The surface of cucumisin that the binder covers is made of several helices and neighbouring loops, with aromatic and aliphatic side chains lying among charged ones. The binder is a helical miniprotein of 74 residues.

Target sequence: MACPHATAAAAYIKSFHPAWSPAAIKSALMTTANPMRSSLNPEAEFAYGSGLINPLKAVYPGLVYDIDPIDYAKLLCGEGYDTETVQYISGSENFKCSKANSLAVGDLNYPSFALSISPSETFSRVYRRTVTNVGSPKSTYTAKVVAPKGLRITVQPNVLSFTSISQKLSYTVKLEGKIDQFMASASLMWYDGTYHVRSPIVVYVSII

Starting binder sequence: SKGKIELRKLRNDLLFFFDEYDKDDLVKVLRGIIFAGKKKGVSHDDTFEVLSEFVRRFPNPELIEILEEFRESS

Computed backbone of the complex, before any changes:
């Protein structure tokens, strides 16, 4: 059964947090998953894509990457869908696609980072992300990066200090360098002494 | 094909947007894929393939009915 465990895990989280958006729930699942277990017994584990799902940790993820529904409409505009289509899908009857109402690929507030590059490209790309504190009201997270040779990752600020629940703080991630293979995998973790909030970072060569 | 890849990406984005445990939201995702496929000129067969993948993941009578209605509309 493809992904029945992911569906059950999302329902489990929703039962604890009925007001959380689908984006917040998926963020919680992705950032608390175990990335090293993709080769383990697939019938017994929540495997594939986001690593091994850990529902118990996902109920209390510390931080979530929430997404405003209007930003999905802006993403669709940026991908070339016309206003009629975006209005139909999003239910936002007054929304209109424009340069100001478009998001570039990669600017949606996803809990992961994916950069598509051309062969042999020397790349430099900046991502802005915003996290919402759903953990300890007062908490300080420090960024930790693990990256392979050829991929330089800079996080600014590399410390996020929260003073309340529901507070939002933003940071940037700069990915730069050149890779010798078709793909490079890295990770970013925000850690406050209690919560591990992990995001996969992938740079890959796209054949066009 | 390129059309299927685009519709699969849309499907995945919409699942971040909509509540996969809300029957009405799942219908919106399925109908949104149909609408987008039509607007982008994706073939009926390619669109049907993407819809079938979605209904297999979320099997319920209403989604199955919409899928069958689409299959027959050609």
């Amino acid at each position: 059964m493809a992904c029945p465990h992911a569906t059950a895990a999302a329902a489990y989280i929703k039962s604890f947090h009925p007001a959380w958006s689908p984006a917040a729930i998926k963020s919680a699942l992705m950032t608390t998953a175990n990335p090293m277990r993709s080769s383990l017994n697939p019938e017994a584990e929540f495997a594939y894509g986001s690593g091994l799902i850990n529902p118990l940790k996902a109920v209390y993820p510390g931080l979530v990457y929430d997404i405003d529904p209007i930003d999905y409409a802006k993403l669709l505009c940026g991908e070339g869908y016309d206003t009629e289509t975006v209005q139909y899908i999003s239910g936002s009857e007054n929304f209109k696609c424009s340069k100001a109402n478009s998001l570039a690929v990669g600017d949606l507030n996803y809990p992961s980072f994916a950069l598509s590059i051309s062969p042999s490209e020397t790349f430099s790309r900046v991502y802005r992300r915003t996290v919402t504190n759903v953990g300890s009201p007062k908490s300080t997270y420090t960024a930790k990066v693990v990256a392979p040779k050829g991929l330089r990752i800079t996080v600014q600020p590399n410390v996020l200090s929260f003073t309340s629940i529901s507070q939002k703080l933003s940071y940037t991630v700069k990915l730069e360098g050149k890779i010798d293979q078709f793909m490079a995998s890295a990770s970013l973790m925000w850690y406050d002494g209690t919560y591990h909030v992990r995001s996969p970072i992938v740079v890959y060569v796209s054949i066009i | 094909s390129k059309g299927k890849i685009e519709l699969r990406k849309l499907r995945n984005d919409l699942l971040f947007f909509f509540d996969e445990y809300d029957k009405d939201d799942l219908v919106k995702v399925l109908r949104g894929i149909i609408f987008a496929g039509k607007k982008k000129g994706v073939s009926h067969d390619d669109t049907f393939e993407v819809l079938s993948e979605f209904v297999r993941r979320f099997p319920n009578p209403e989604l199955i009915e919409i899928l069958e209605e689409f299959r027959e509309s050609s």

All structures and effects on binding come from computed models of the complex, not from measurement. Each mutant is made from, and compared with, the best design so far, called the incumbent. The starting design has no reliable position on the target.

The first mutant combines E6M and F16V in the binder's first helix with F35L in its second, none at a residue with established contacts. It is predicted to underperform the incumbent. It too lacks a dependable pose, so contacts cannot explain the difference.

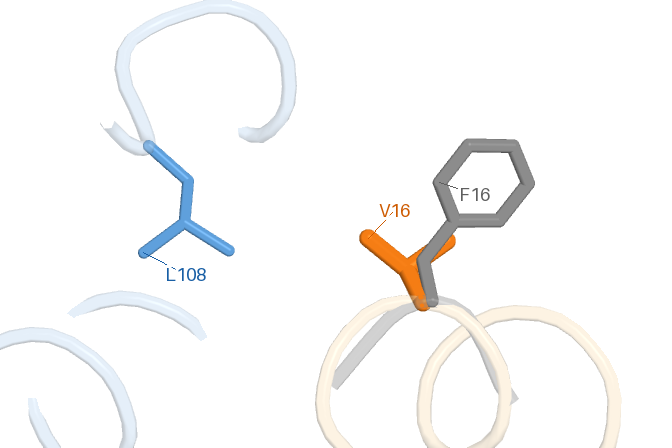
F16V near target Leu108, designs superposed, with the old side chain gray, the new one orange and target residues blue. In every panel, a dashed line is a polar contact in that particular model; the text follows the consensus of the predictions, so the two can differ.

F35L is next tested alone, exchanging an aromatic ring with no known partner for a branched aliphatic group. Predicted binding holds about level, and the incumbent stays. The binder's placement remains uncertain.

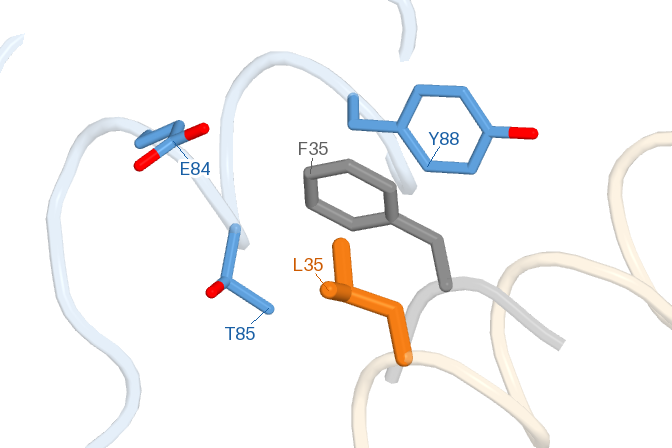
F35L with target Glu84, Thr85 and Tyr88.

A36P replaces a second-helix alanine that likewise has no assigned contacts. With proline in place, predicted binding falls. No trustworthy pose emerges; proline lacks a backbone amide hydrogen and may disturb the helix.

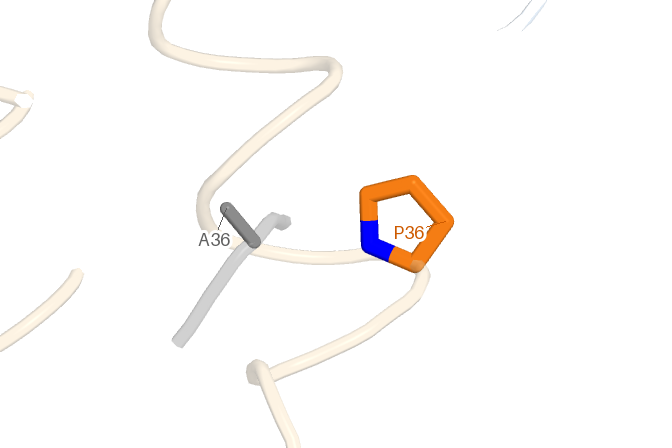
A36P, designs superposed, with no target residue close enough to draw.

K28H changes a lysine in the same helix, also without a defined partner. The mutant is predicted to outperform the incumbent and replaces it. The binder now has a credible pose, with His28 resting against target Ile89 and hydrogen bonding to its backbone. A compact ring that can both pack and donate a hydrogen bond probably suits this spot better than a long, charged chain.

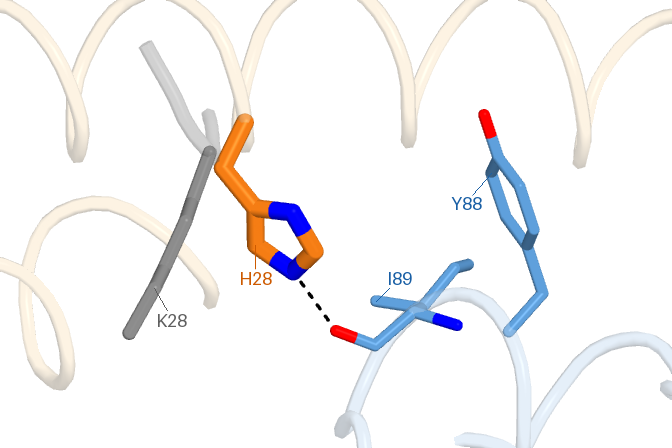
K28H with target Tyr88 and Ile89.

F35Y adds a hydroxyl to binder Phe35, which lies against target Glu84, Thr85 and Tyr88. Modelled binding worsens, and the pose becomes uncertain. The site may lack room or a hydrogen-bond partner for the hydroxyl.

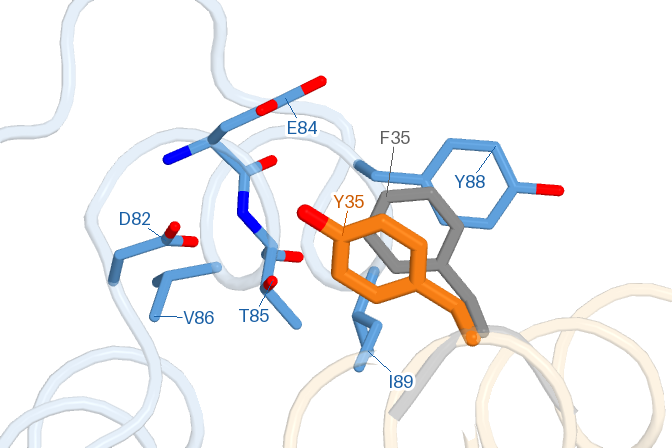
F35Y, designs superposed, with target Glu84, Thr85 and Tyr88.

L7F, L14M and F18L come together. Binder Leu7 has no consistent contact, Leu14 meets target Ile89, and Phe18 meets target Tyr72. With these changes, predicted binding falls sharply and no reliable pose remains. Reshaping the hydrophobic contacts may be responsible, but no single change can be blamed.

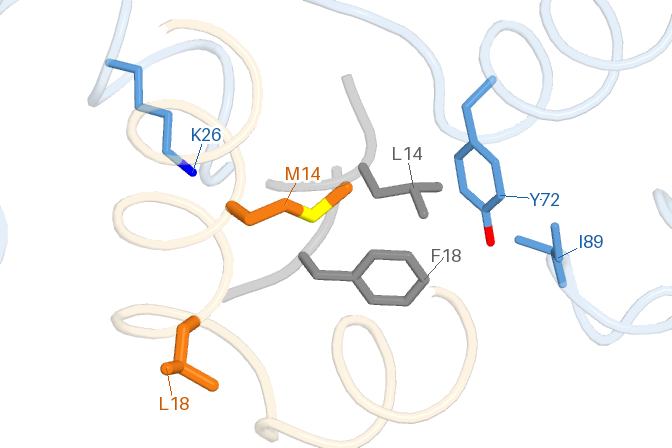
F18L and L14M, designs superposed, with target Lys26, Tyr72 and Ile89.

The next set is N12S, Y21M and F35Y. Binder Asn12 grazes target Tyr110, and Phe35 sits as before. Tyr21, in a binder loop, lies on target Thr7 and Ala10 and hydrogen bonds to the Thr7 backbone. The mutant is expected to underperform the incumbent. Its placement is unresolved, and since F35Y is unfavorable alone, little can be inferred about the other changes.

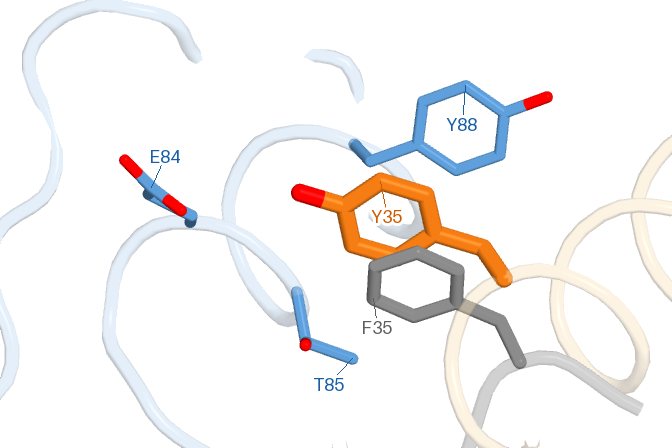
F35Y with target Glu84, Thr85 and Tyr88.

K40Q neutralizes binder Lys40, which leans on target Tyr81 and hydrogen bonds to the backbone of Glu79. Computed binding worsens, leaving no dependable pose. Lysine's reach and positive charge plausibly suit this acidic stretch better than glutamine does.

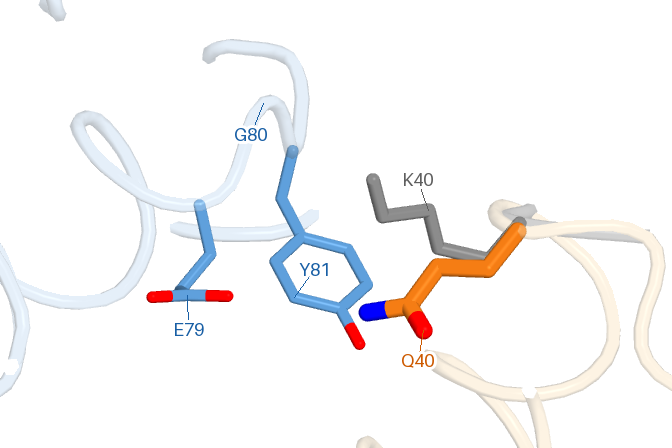
K40Q, designs superposed, with target Glu79, Gly80 and Tyr81.

G32R puts a long side chain on binder Gly32, which only brushes target Ile89. With arginine there, predicted binding drops steeply. The model no longer places the binder reliably, probably because arginine is too bulky where the second helix approaches the target.

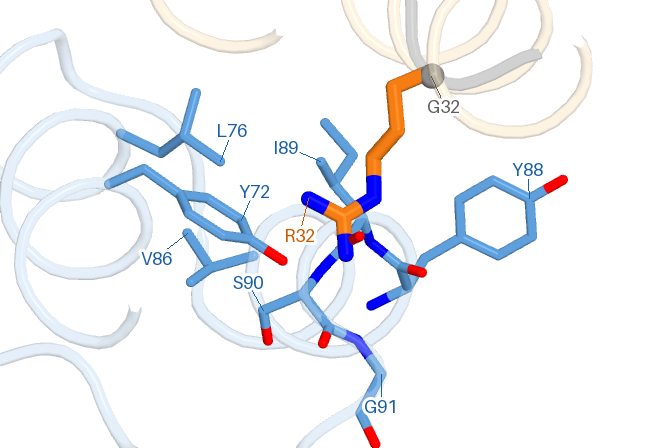
G32R, designs superposed, with target Val86, Tyr88 and Ile89.

Y21D makes binder Tyr21 small and acidic, removing the ring that touches target Thr7 and Ala10. The mutant is predicted to underperform the incumbent by a wide margin. The pose is lost, suggesting that this particular design relies on the tyrosine's packing or its hydrogen bond.

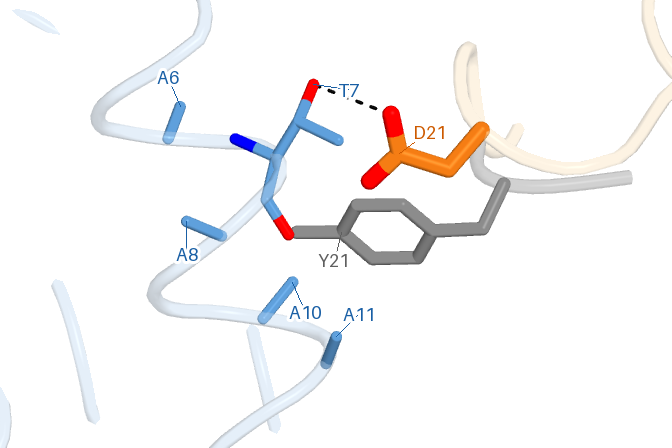
Y21D with target Thr7, Ala10 and Ala11.

L10S, N12I and L14W alter the first helix, where binder Leu10 contacts target Leu76, Asn12 skims Tyr110, and Leu14 contacts Ile89. Modelled binding worsens greatly, with no settled pose. Serine may give up useful hydrophobic packing and tryptophan may crowd its site, but the effects are not separated.

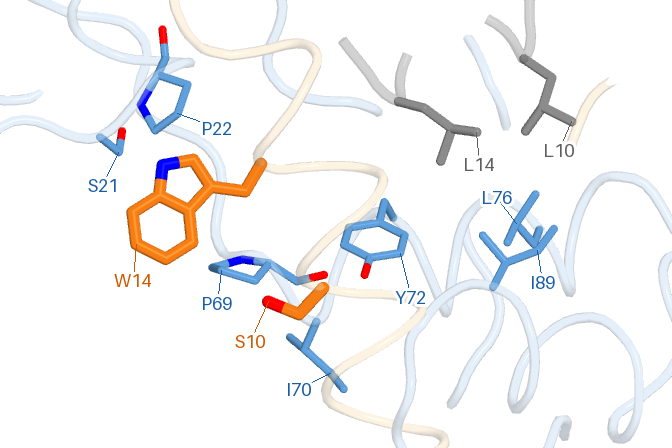
L14W and L10S, designs superposed, with target Tyr72, Leu76 and Ile89.

D19R reverses the charge of binder Asp19, a loop residue in marginal contact with target Pro22. Predicted binding falls a long way, and the placement becomes unreliable. So light a contact explains little, though arginine's bulk or charge may be unwelcome near target Lys26.

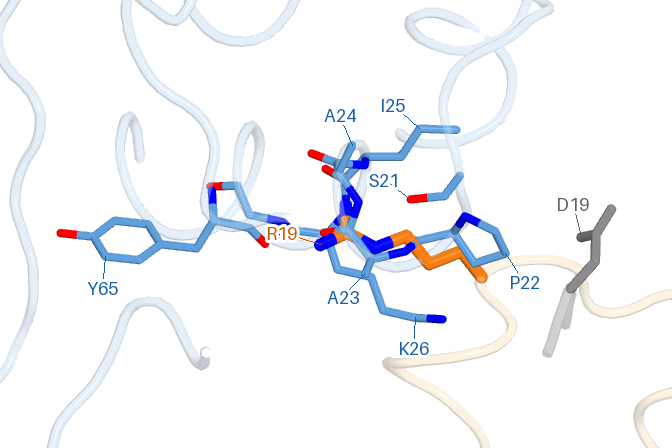
D19R, designs superposed, with target Pro22, Ala23 and Lys26.

D13E lengthens binder Asp13, which sits against target Leu75 and hydrogen bonds to Tyr110. The mutant is predicted to outperform the incumbent and is carried forward. Glu13 keeps the Leu75 contact but loses the hydrogen bond and approaches the like charge of target Glu79, so its own contacts do not explain the gain. Binder Leu10 newly reaches target Tyr81, hinting at a helpful shift of the helix.

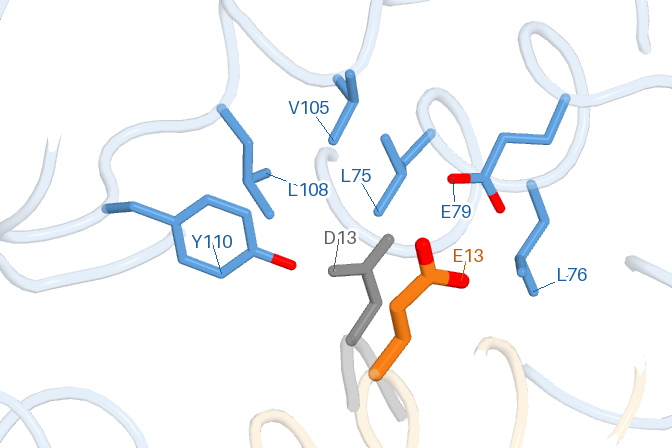
D13E with target Leu75, Glu79 and Tyr110.

F17I, Y21D and G32S follow as a set. Binder Phe17 rests on target Tyr72, Tyr21 on Thr7, Ala10 and Ala11, and Gly32 lightly on Tyr88 and Ile89. Computed binding improves, and all three changes are kept.

Ile17 still meets target Tyr72, Asp21 hydrogen bonds to Thr7, and Ser32 and His28 both pack against Tyr88. The backbone hydrogen bond of binder Phe16 moves from target Tyr72 to Lys26, while binder Leu10 leaves Ile89 and Glu13 leaves Leu75. The binder appears to reseat, and no single change can take the credit. Y21D, strongly unfavorable in the earlier prediction, evidently depends on its context.

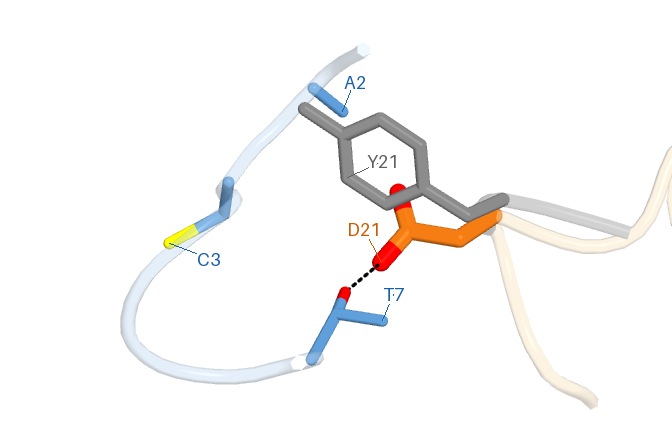
Y21D, designs superposed, with target Ala2, Cys3 and Thr7.

F16W enlarges binder Phe16, which touches target Tyr110 and hydrogen bonds through its backbone to Lys26. With tryptophan in place, predicted binding rises, and the mutant becomes the incumbent. Trp16 nestles among target Ala23, Lys26, Met30, Tyr72, Tyr110 and Pro111, and its backbone bonds to Tyr72. The larger ring probably fills a mostly nonpolar hollow that phenylalanine only partly occupies.

Elsewhere, binder Asp19 gains a salt bridge with target Lys14, and binder Arg57 reaches target Ala2. Binder Asp21 loses its bond to Thr7, and Ser32 its contact with Tyr88.

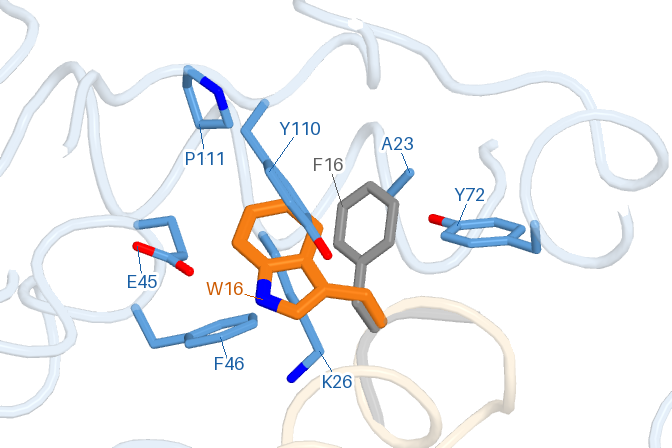
F16W with target Ala23, Lys26, Tyr72, Tyr110 and Pro111.

R57Y changes Arg57 in the binder's third helix, where it touches target Ala2. The mutant is predicted to roughly match the incumbent, which is retained. Tyr57 contacts target Cys3 instead, apparently trading one peripheral contact for another.

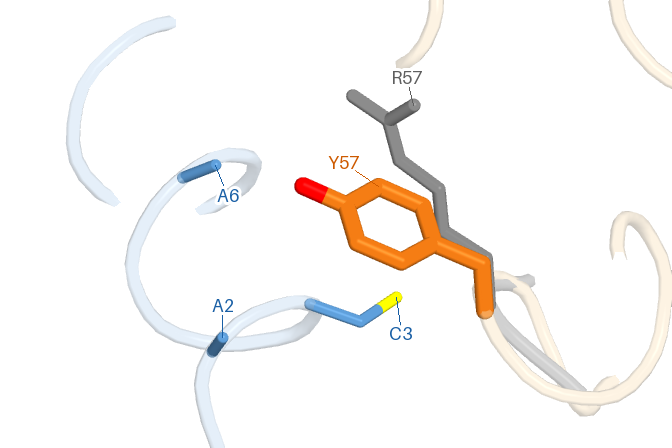
R57Y with target Ala2, Cys3 and Ala6.

A36K extends binder Ala36, which just reaches target Tyr81 and Thr85. Modelled binding worsens severely, and no credible pose survives. As at binder position 32, a long side chain probably finds too little room between the two proteins.

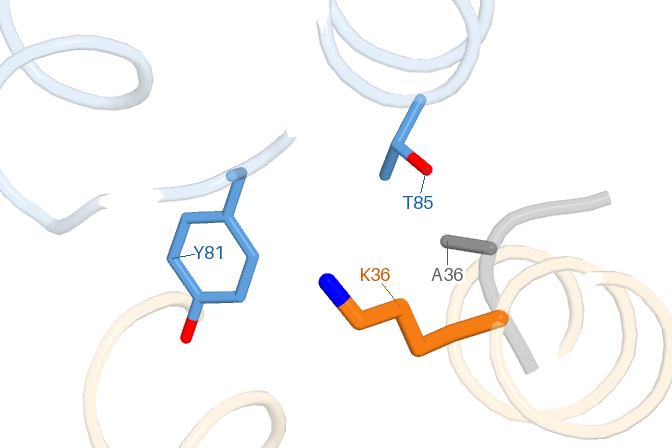
A36K with target Tyr81 and Thr85.

E13R, L14F and K40Y are made together. Binder Glu13 lies near the like-charged target Glu79, Leu14 against Ile89, and Lys40 against Tyr81. With this set in place, predicted binding falls far below the incumbent's.

Yet Arg13 touches target Leu75 and forms a salt bridge with Glu79, and Phe14 keeps the Ile89 contact. Tyr40 packs against target Tyr81 and Thr85, hydrogen bonding to Thr85 and the Asp82 backbone. Meanwhile, binder Lys9 loses its own salt bridge with Glu79, Trp16 loses Ala23, and Ser32 loses Ile89. The new contacts may come at the expense of the existing fit, though the responsible change is unknown.

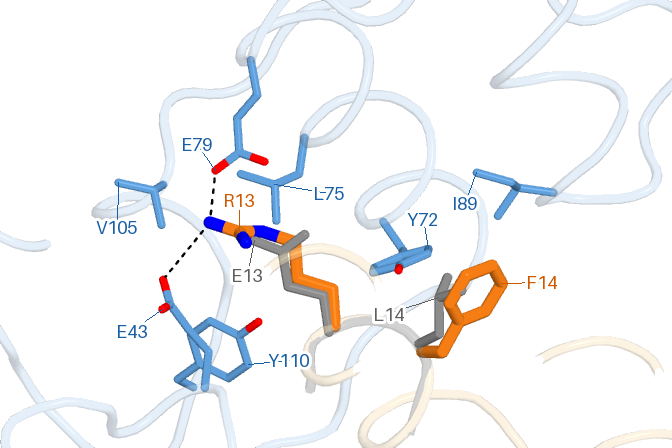
E13R and L14F with target Leu75, Glu79 and Ile89.

The best design overall carries D13E, F16W, F17I, Y21D, K28H and G32S. It has a confidently modelled interface and is predicted to bind far better than the starting design.

Final binder sequence: SKGKIELRKLRNELLWIFDEDDKDDLVHVLRSIIFAGKKKGVSHDDTFEVLSEFVRRFPNPELIEILEEFRESS

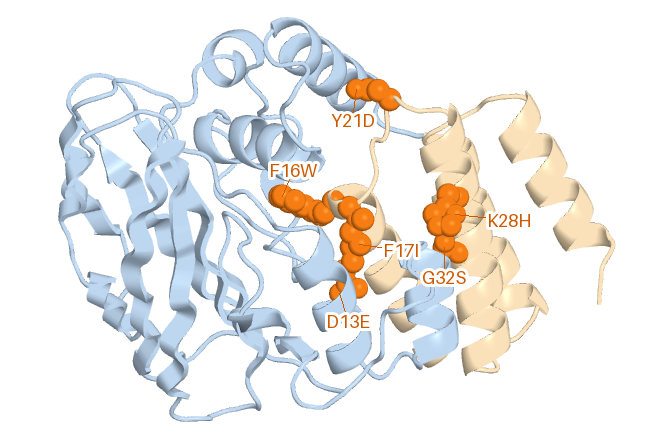
The final complex, with the target pale blue, the binder pale orange and side chains differing from the start as orange spheres.

The predictions favor a binder that holds two largely nonpolar parts of this target. One is the hollow around target Met30, Tyr72, Tyr110 and Pro111, which suits tryptophan at binder position 16, with hydrophobic Ile17 beside it. The other centres on target Tyr88 and Ile89, where binder His28 supplies packing and a hydrogen bond to the backbone. Binder Leu10, Leu14 and Phe35 add hydrophobic contacts around it.

Complementary charges border these regions in the model. Binder Lys9 pairs with target Glu79, Lys39 with Asp82 and Glu84, and Asp19 with target Lys14, although Lys9 and Lys39 are never varied. The predictions also favor lysine over glutamine at binder position 40, glutamate over aspartate at 13, and small residues at 32 and 36, while 57 accepts arginine or tyrosine.

They argue against long, positive side chains at binder positions 19, 32 and 36, proline at 36, and tyrosine at 35. Aspartate at 21 is supported only alongside its companion changes, and new polar contacts do not guarantee better predicted binding when established ones are lost.